# Designing a minibinder for a YbaB/EbfC family protein

A tryptophan stands out on one helix of the target, among small alanines and charged arginines. The target is a YbaB/EbfC DNA-binding family protein from Micromonosporaceae, and the binder has 63 residues in three helices. All structures and changes in binding here come from computation, not experiment.

Target sequence: MWSDEAALDAAARRLDDWEAGFADRAQRARSLAARMRKLTGTAQSPDRSITATVDSSGRLLDLRLDESTRQHSAAQTARQVLATTRAAHADLLRQVTDATRDTLGDDPAGQAVIDAYRPGPGGTGA

Starting binder: SDEDEEALRILIIIFEVDIEDIFSGMSPKELAEIFGDEADVEEGLERIKRRFYEEIVKFLENQ

Predicted complex (target, then binder):
Amino acid sequence: MWSDEAALDAAARRLDDWEAGFADRAQRARSLAARMRKLTGTAQSPDRSITATVDSSGRLLDLRLDESTRQHSAAQTARQVLATTRAAHADLLRQVTDATRDTLGDDPAGQAVIDAYRPGPGGTGA
Amino acid sequence: SDEDEEALRILIIIFEVDIEDIFSGMSPKELAEIFGDEADVEEGLERIKRRFYEEIVKFLENQ
């Protein structure tokens, strides 16, 4: 007697159910993509002399340095730029998290999307 | 477009989580009993994944 046919039928039905909901899921993903493409992360150094802006891919879009940075060595300014850029990435991740939860909810798929945008512990110099 | 590429990336992540959930509901023993050896199971899984990727691409191109 083939219990294998019952198990295969159940798997096929689960896939059919998943496919029936696919259009809604794809529409939510497209909506999320549109929101995320508009996001930028931004932060300032504590003395407000440095402002960093990163795009949704984490690339540096803009870096503003005030003339007041001349009060620091080049090495100090470089450390502040890196710290400010890390803060801009943290701001971006917060916005991605909010947008993903708003659009996909708190399920495992939503968490996987958030994780894909999270820099690792050893990211670009943390 | 860049927006379409981002949407595709998001959809692929969602799909792979959901497919793993569907198959995690079936034990490796159940899958092997249905498909035979591991090669049959692996081929069946890849065929299902490929069908789903095709649906994603069609949906994005028809928007």

Every edit is in the binder. Each variant is built from and compared with the current lead, initially the starting design.

## F52N

Problem: What happens when F52N puts a small amide in helix 3?

Solution: Predicted binding is unchanged, and the edit is dropped. Binder Phe52 rests against target Trp18 and Phe22, while asparagine reaches only Trp18. New contacts from helix 1 may offset the loss.

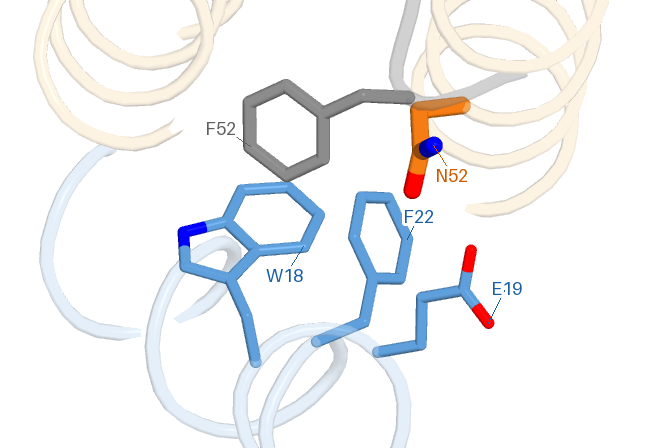
F52N beside target Trp18, Glu19 and Phe22, with the old side chain gray, the new one orange and target residues blue. Each close-up shows one of several predicted models, with close polar atoms joined by dashes; the text counts only contacts that most of the models share.

## E6A

Problem: How does E6A, which removes a charge from helix 1, fare?

Solution: It makes no appreciable difference to predicted binding and is not kept. Binder Glu6 touches target Ala33 and hydrogen-bonds to Tyr117, whereas alanine only grazes Ala33. That bond appears dispensable.

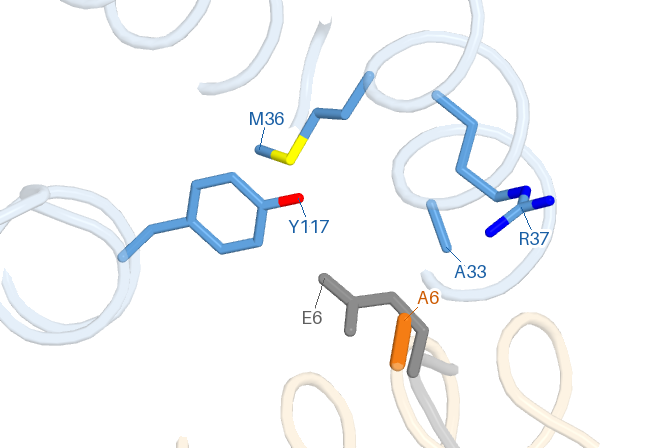
E6A with target Ala33, Arg37 and Tyr117.

## I13Y

Problem: What does an aromatic ring in helix 1, I13Y, do?

Solution: The edit is predicted to weaken binding and is dropped. Binder Ile13 lies against target Ala112 and Val113. Tyrosine cannot be placed reliably, but it may be too bulky for this nonpolar patch.

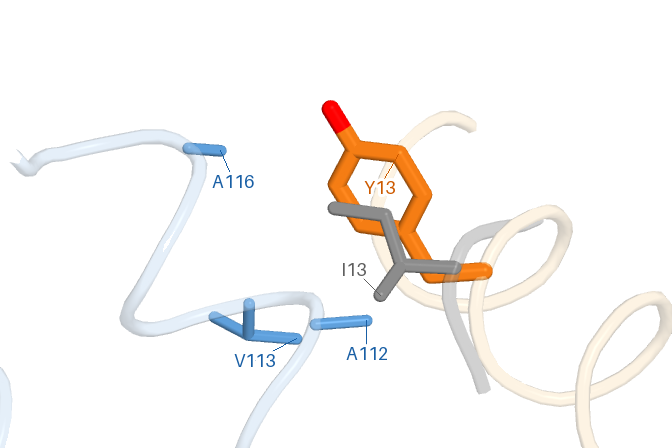
I13Y with target Ala112, Val113 and Ala116.

## Q63E

Problem: How does Q63E, an acid at the binder's tail, compare?

Solution: Predicted binding holds steady, so the current lead stays. Both side chains lean on target Arg30, and glutamate forms no salt bridge despite the opposite charge.

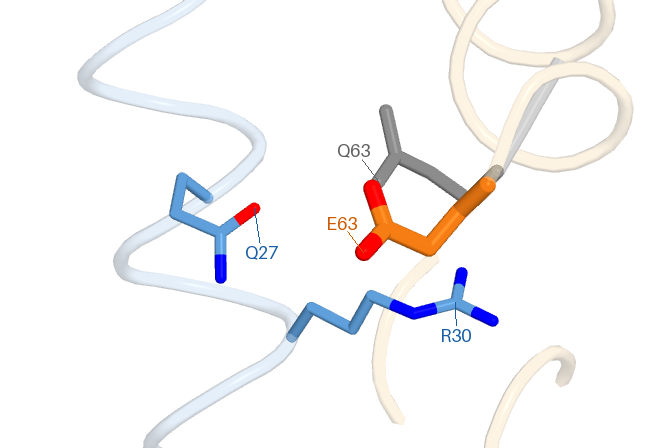
Q63E with target Gln27 and Arg30.

## A7L

Problem: What follows from enlarging a helix 1 side chain with A7L?

Solution: Predicted binding is improved, and this variant becomes the current lead. Binder Ala7 touches only target Arg30, while leucine also reaches Ala29 and Ala33. These small alanines probably leave room for it to bury more nonpolar surface.

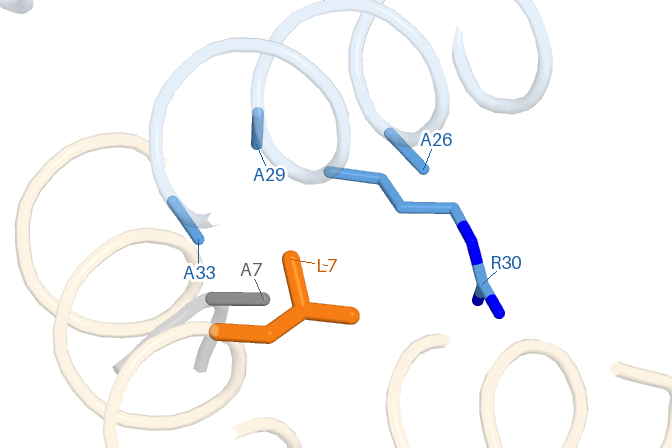
A7L with target Ala29, Arg30 and Ala33.

## I13Y, D18L and I22Q

Problem: How do I13Y, D18L and I22Q act together in helix 1?

Solution: Predicted binding is greatly reduced, and all are dropped. Binder Asp18 had a salt bridge to target Arg25 and a hydrogen bond to Trp18, neither possible for leucine's side chain. Binder Ile22 sat against target Arg14, Leu15 and Trp18. The variant's pose is uncertain, and although I13Y is unfavorable alone, the loss cannot be apportioned.

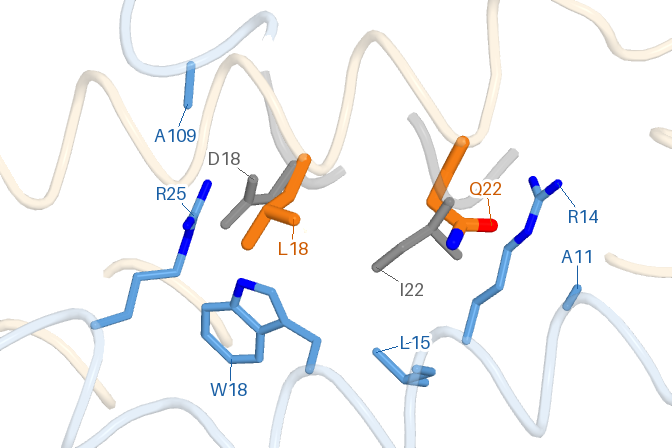
D18L and I22Q, laid onto the earlier design's pose, with target Arg14, Leu15, Trp18 and Arg25.

## D18Q

Problem: What is the effect of swapping acid for amide with D18Q?

Solution: Predicted binding is reduced, so binder Asp18 stays. No dependable pose emerges. Glutamine can still hydrogen-bond but has no charge, which suggests that the salt bridge to target Arg25 matters.

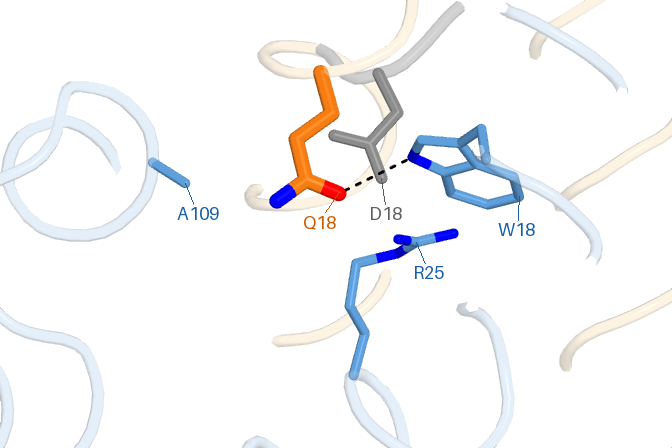
D18Q with target Trp18 and Arg25.

## I34T

Problem: How does the smaller, more polar I34T fare in helix 2?

Solution: Predicted binding stays level, and the edit is set aside. Binder Ile34 meets target Leu8, while threonine merely brushes Ala11. This outlying contact seems to contribute little.

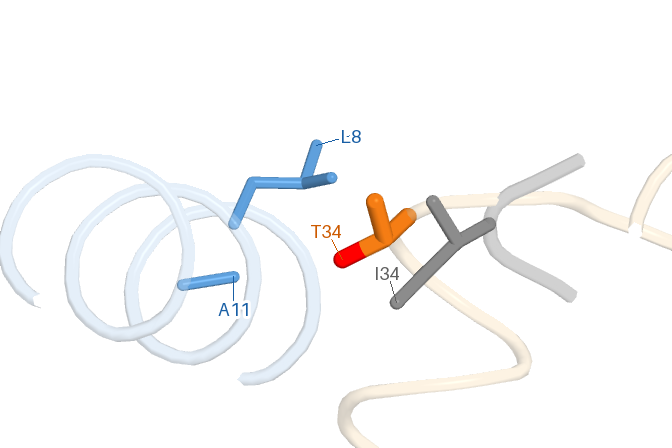
I34T with target Leu8 and Ala11.

## I22W, F52I and Q63K

Problem: What comes of combining I22W, F52I and Q63K?

Solution: The set is predicted to weaken binding and is discarded. With no trustworthy pose, explanations are tentative. Tryptophan may crowd binder Ile22's place by target Leu15, isoleucine removes a ring beside target Trp18, and lysine brings like charge to target Arg30, where binder Gln63 made a hydrogen bond.

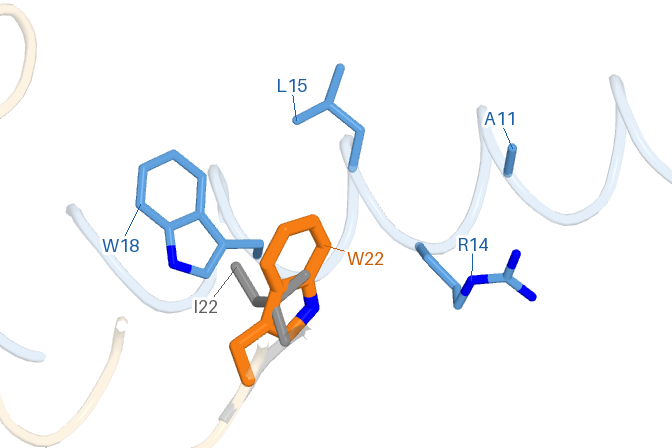
I22W with target Arg14, Leu15 and Trp18.

## E55L

Problem: What does E55L, from charged to nonpolar in helix 3, do?

Solution: It is predicted to strengthen binding and joins the current lead. Binder Glu55 touches target Phe22 alone, while leucine contacts Trp18, Glu19 and Phe22. It likely suits the aromatic rings better, and it removes a negative charge near target Glu19.

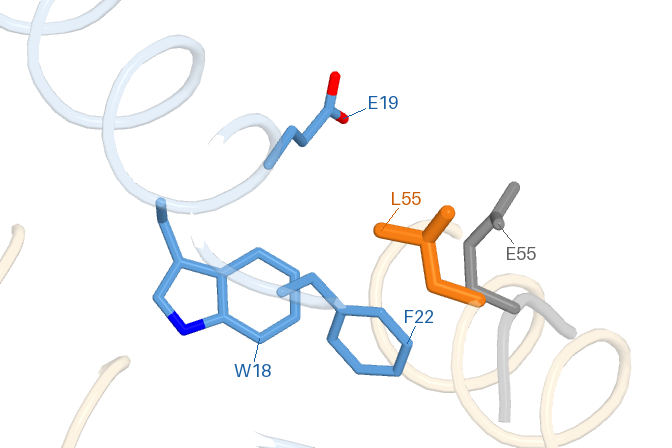
E55L with target Trp18, Glu19 and Phe22.

## D21E

Problem: How does lengthening a helix 1 acid with D21E compare?

Solution: Predicted binding is unchanged, and the edit is not kept. The backbone hydrogen bond with target Arg14 persists, and glutamate adds a contact with target Pro108 to no evident benefit.

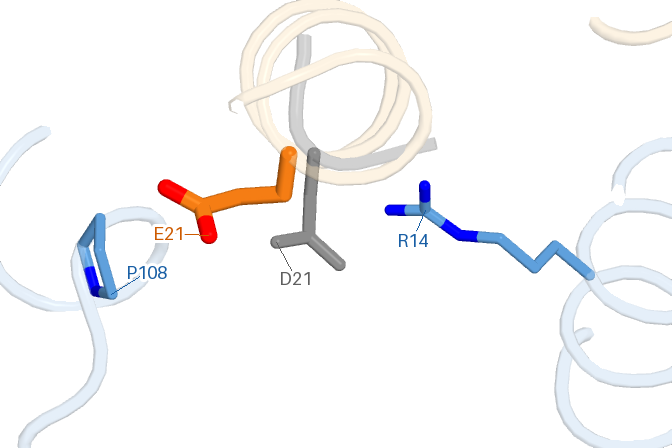
D21E with target Arg14 and Pro108.

## I10M, D21Q and E33D

Problem: What happens with I10M and D21Q in helix 1 plus E33D in helix 2?

Solution: Predicted binding is improved, and all three carry forward. Binder Met10 keeps isoleucine's contacts with target Ala29, Leu32 and Ala33 and adds Met36 and Val113. Binder Gln21 trades the bond with target Arg14 for contact with Pro108, while binder Asp33 sits near the like-charged target Asp4. Broader packing may help, but no edit is isolated.

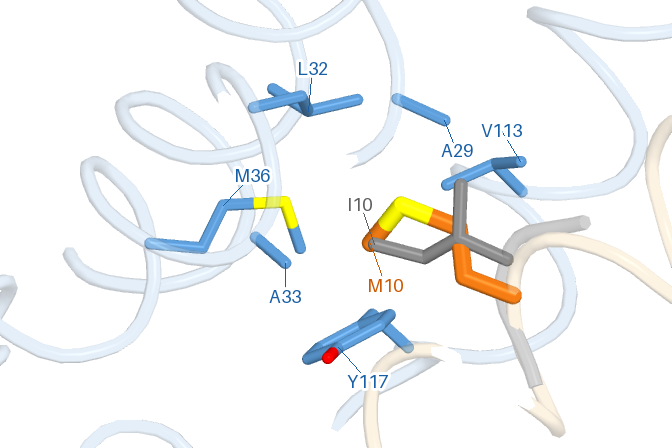
I10M with target Leu32, Ala33, Met36 and Val113.

## F15Y, D33E and I56S

Problem: How does one edit per helix, F15Y, D33E and I56S, fare?

Solution: The trio is predicted to strengthen binding and gives the new current lead. Binder Tyr15 keeps target Trp18 but loses phenylalanine's contacts with Phe22, Arg25 and Ala26. Binder Ser56 has little of isoleucine's contact with target Phe22, and the restored binder Glu33 remains near target Asp4. These contacts do not explain the gain.

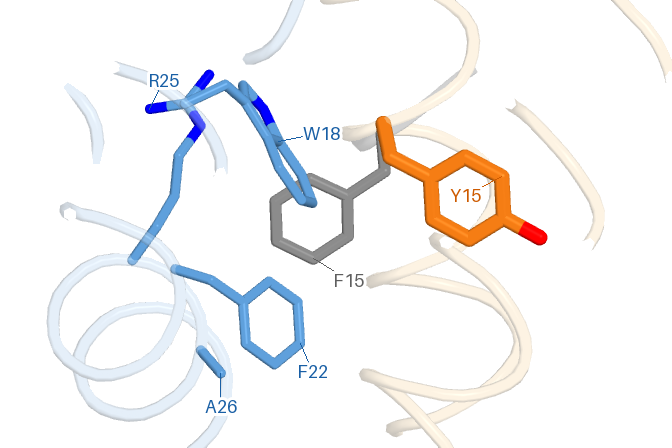
F15Y with target Trp18, Phe22, Arg25 and Ala26.

## M10Y, I22S and F52L

Problem: What is the joint effect of M10Y, I22S and F52L?

Solution: Predicted binding falls sharply, and none is kept. The pose is unresolved. Tyrosine may fit poorly between target Leu32 and Val113, while serine and leucine offer less surface to target Leu15 than binder Ile22 and Phe52 did. Any of these could contribute.

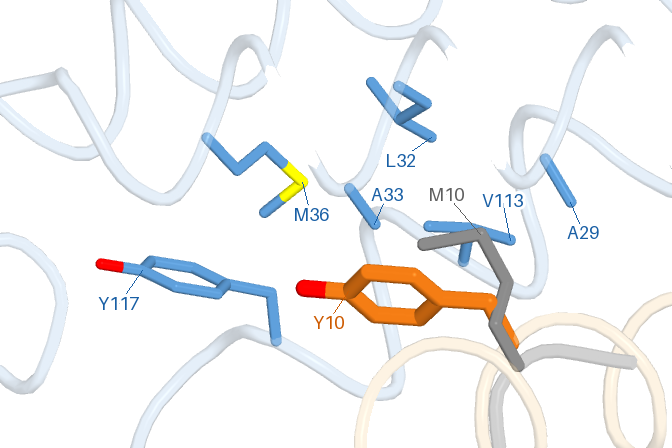
M10Y with target Leu32, Ala33, Met36 and Val113.

## M10L

Problem: What does a branched side chain, M10L, do in helix 1?

Solution: Predicted binding is about the same, so binder Met10 stays. Leucine covers the same target residues, Ala29, Leu32, Ala33 and Val113, and also reaches Met36. Either nonpolar shape seems to fit.

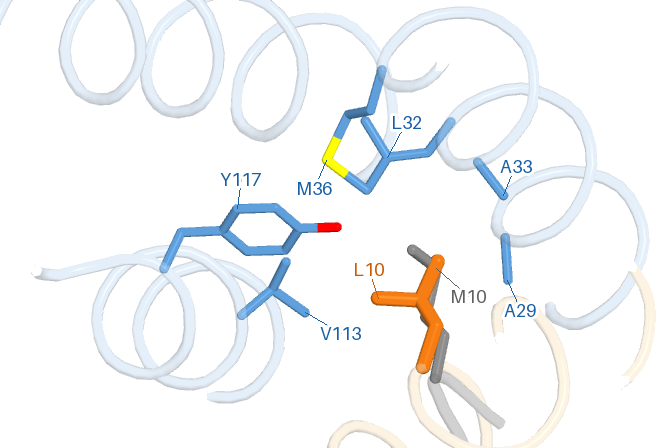
M10L with target Leu32, Ala33, Met36 and Val113.

## I22A, E30I and F52V

Problem: How do I22A, E30I and F52V perform together?

Solution: They are predicted to weaken binding greatly and are dropped. E30I removes a like charge near target Asp4, but the other edits shrink two side chains that cover target Leu15. Lost packing is plausible, though no reliable pose confirms it.

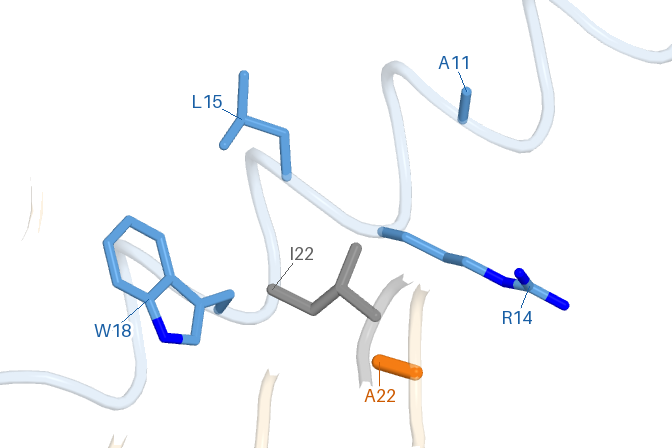
I22A with target Ala11, Arg14, Leu15 and Trp18.

## K49E

Problem: What follows from reversing a helix 3 charge with K49E?

Solution: Predicted binding is improved, and the current lead takes the edit. Neither side chain has a lasting target contact, so the effect may be indirect. Elsewhere, binder Ile19 gains target Trp18 and binder Phe52 gains target Phe22, while some contacts vanish, including binder Asp18's hydrogen bond to target Trp18.

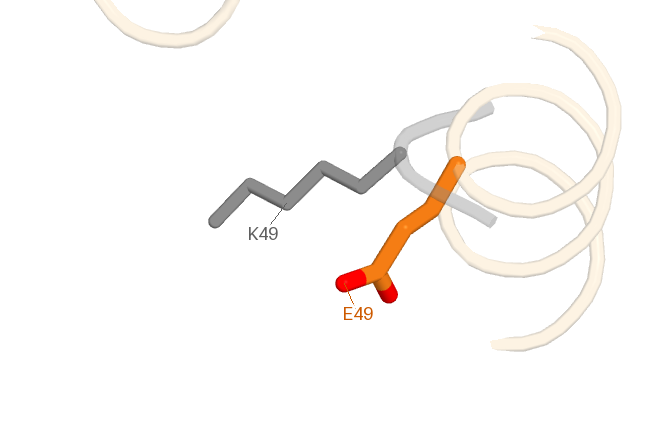
K49E, with no target residue close enough to be drawn.

## D18M

Problem: What does the nonpolar D18M do in helix 1?

Solution: Predicted binding is greatly reduced, and the edit is dropped. Methionine touches target Trp18 but gives up the salt bridge to Arg25, and binder Ile14 and Tyr15 lose contacts too. As with D18Q, the missing charge is the likely cause.

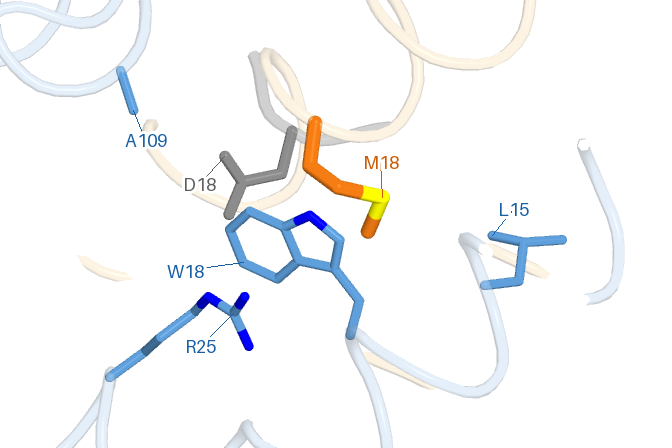
D18M with target Trp18 and Arg25.

## The resulting design

The best design overall is the K49E variant, which carries A7L, I10M, F15Y, D21Q, K49E, E55L and I56S. Its interface is modelled with confidence, and its predicted binding is greatly improved over the start.

Final binder: SDEDEELLRMLIIIYEVDIEQIFSGMSPKELAEIFGDEADVEEGLERIERRFYELSVKFLENQ

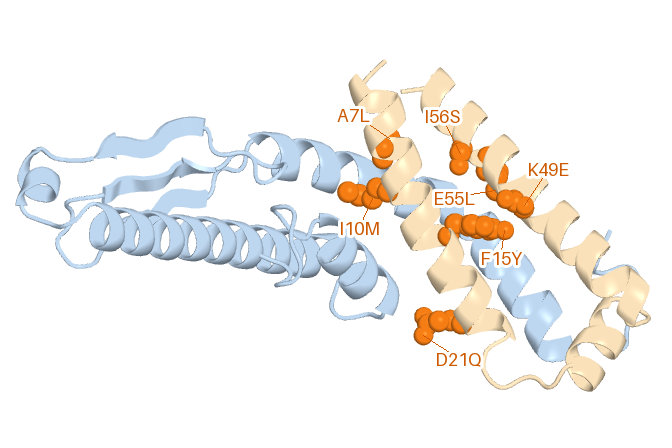
The whole final complex, with the target pale blue, the binder pale orange and side chains that differ from the start as orange spheres.

## What this target wants

The predictions favor a nonpolar face on binder helix 1: leucine at 7 against target Ala29 and Arg30, methionine or leucine at 10 by target Leu32, and isoleucines at 13 and 14 against target Val113. Beside this face, they favor aspartate at 18, paired with target Arg25.

On helix 3, leucine at 55 suits target Phe22, and glutamate at 49 is favored for unclear reasons. Binder Ile22 is worth keeping against target Leu15, since every variant replacing it has reduced predicted binding, though all carry other edits, including one at 52 in most. Positions 6, 21, 34, 52 and 63 each tolerate the single edit tried.

The predictions argue against a neutral side chain at 18, tyrosine at 13, and shrinking positions 22 and 52 together.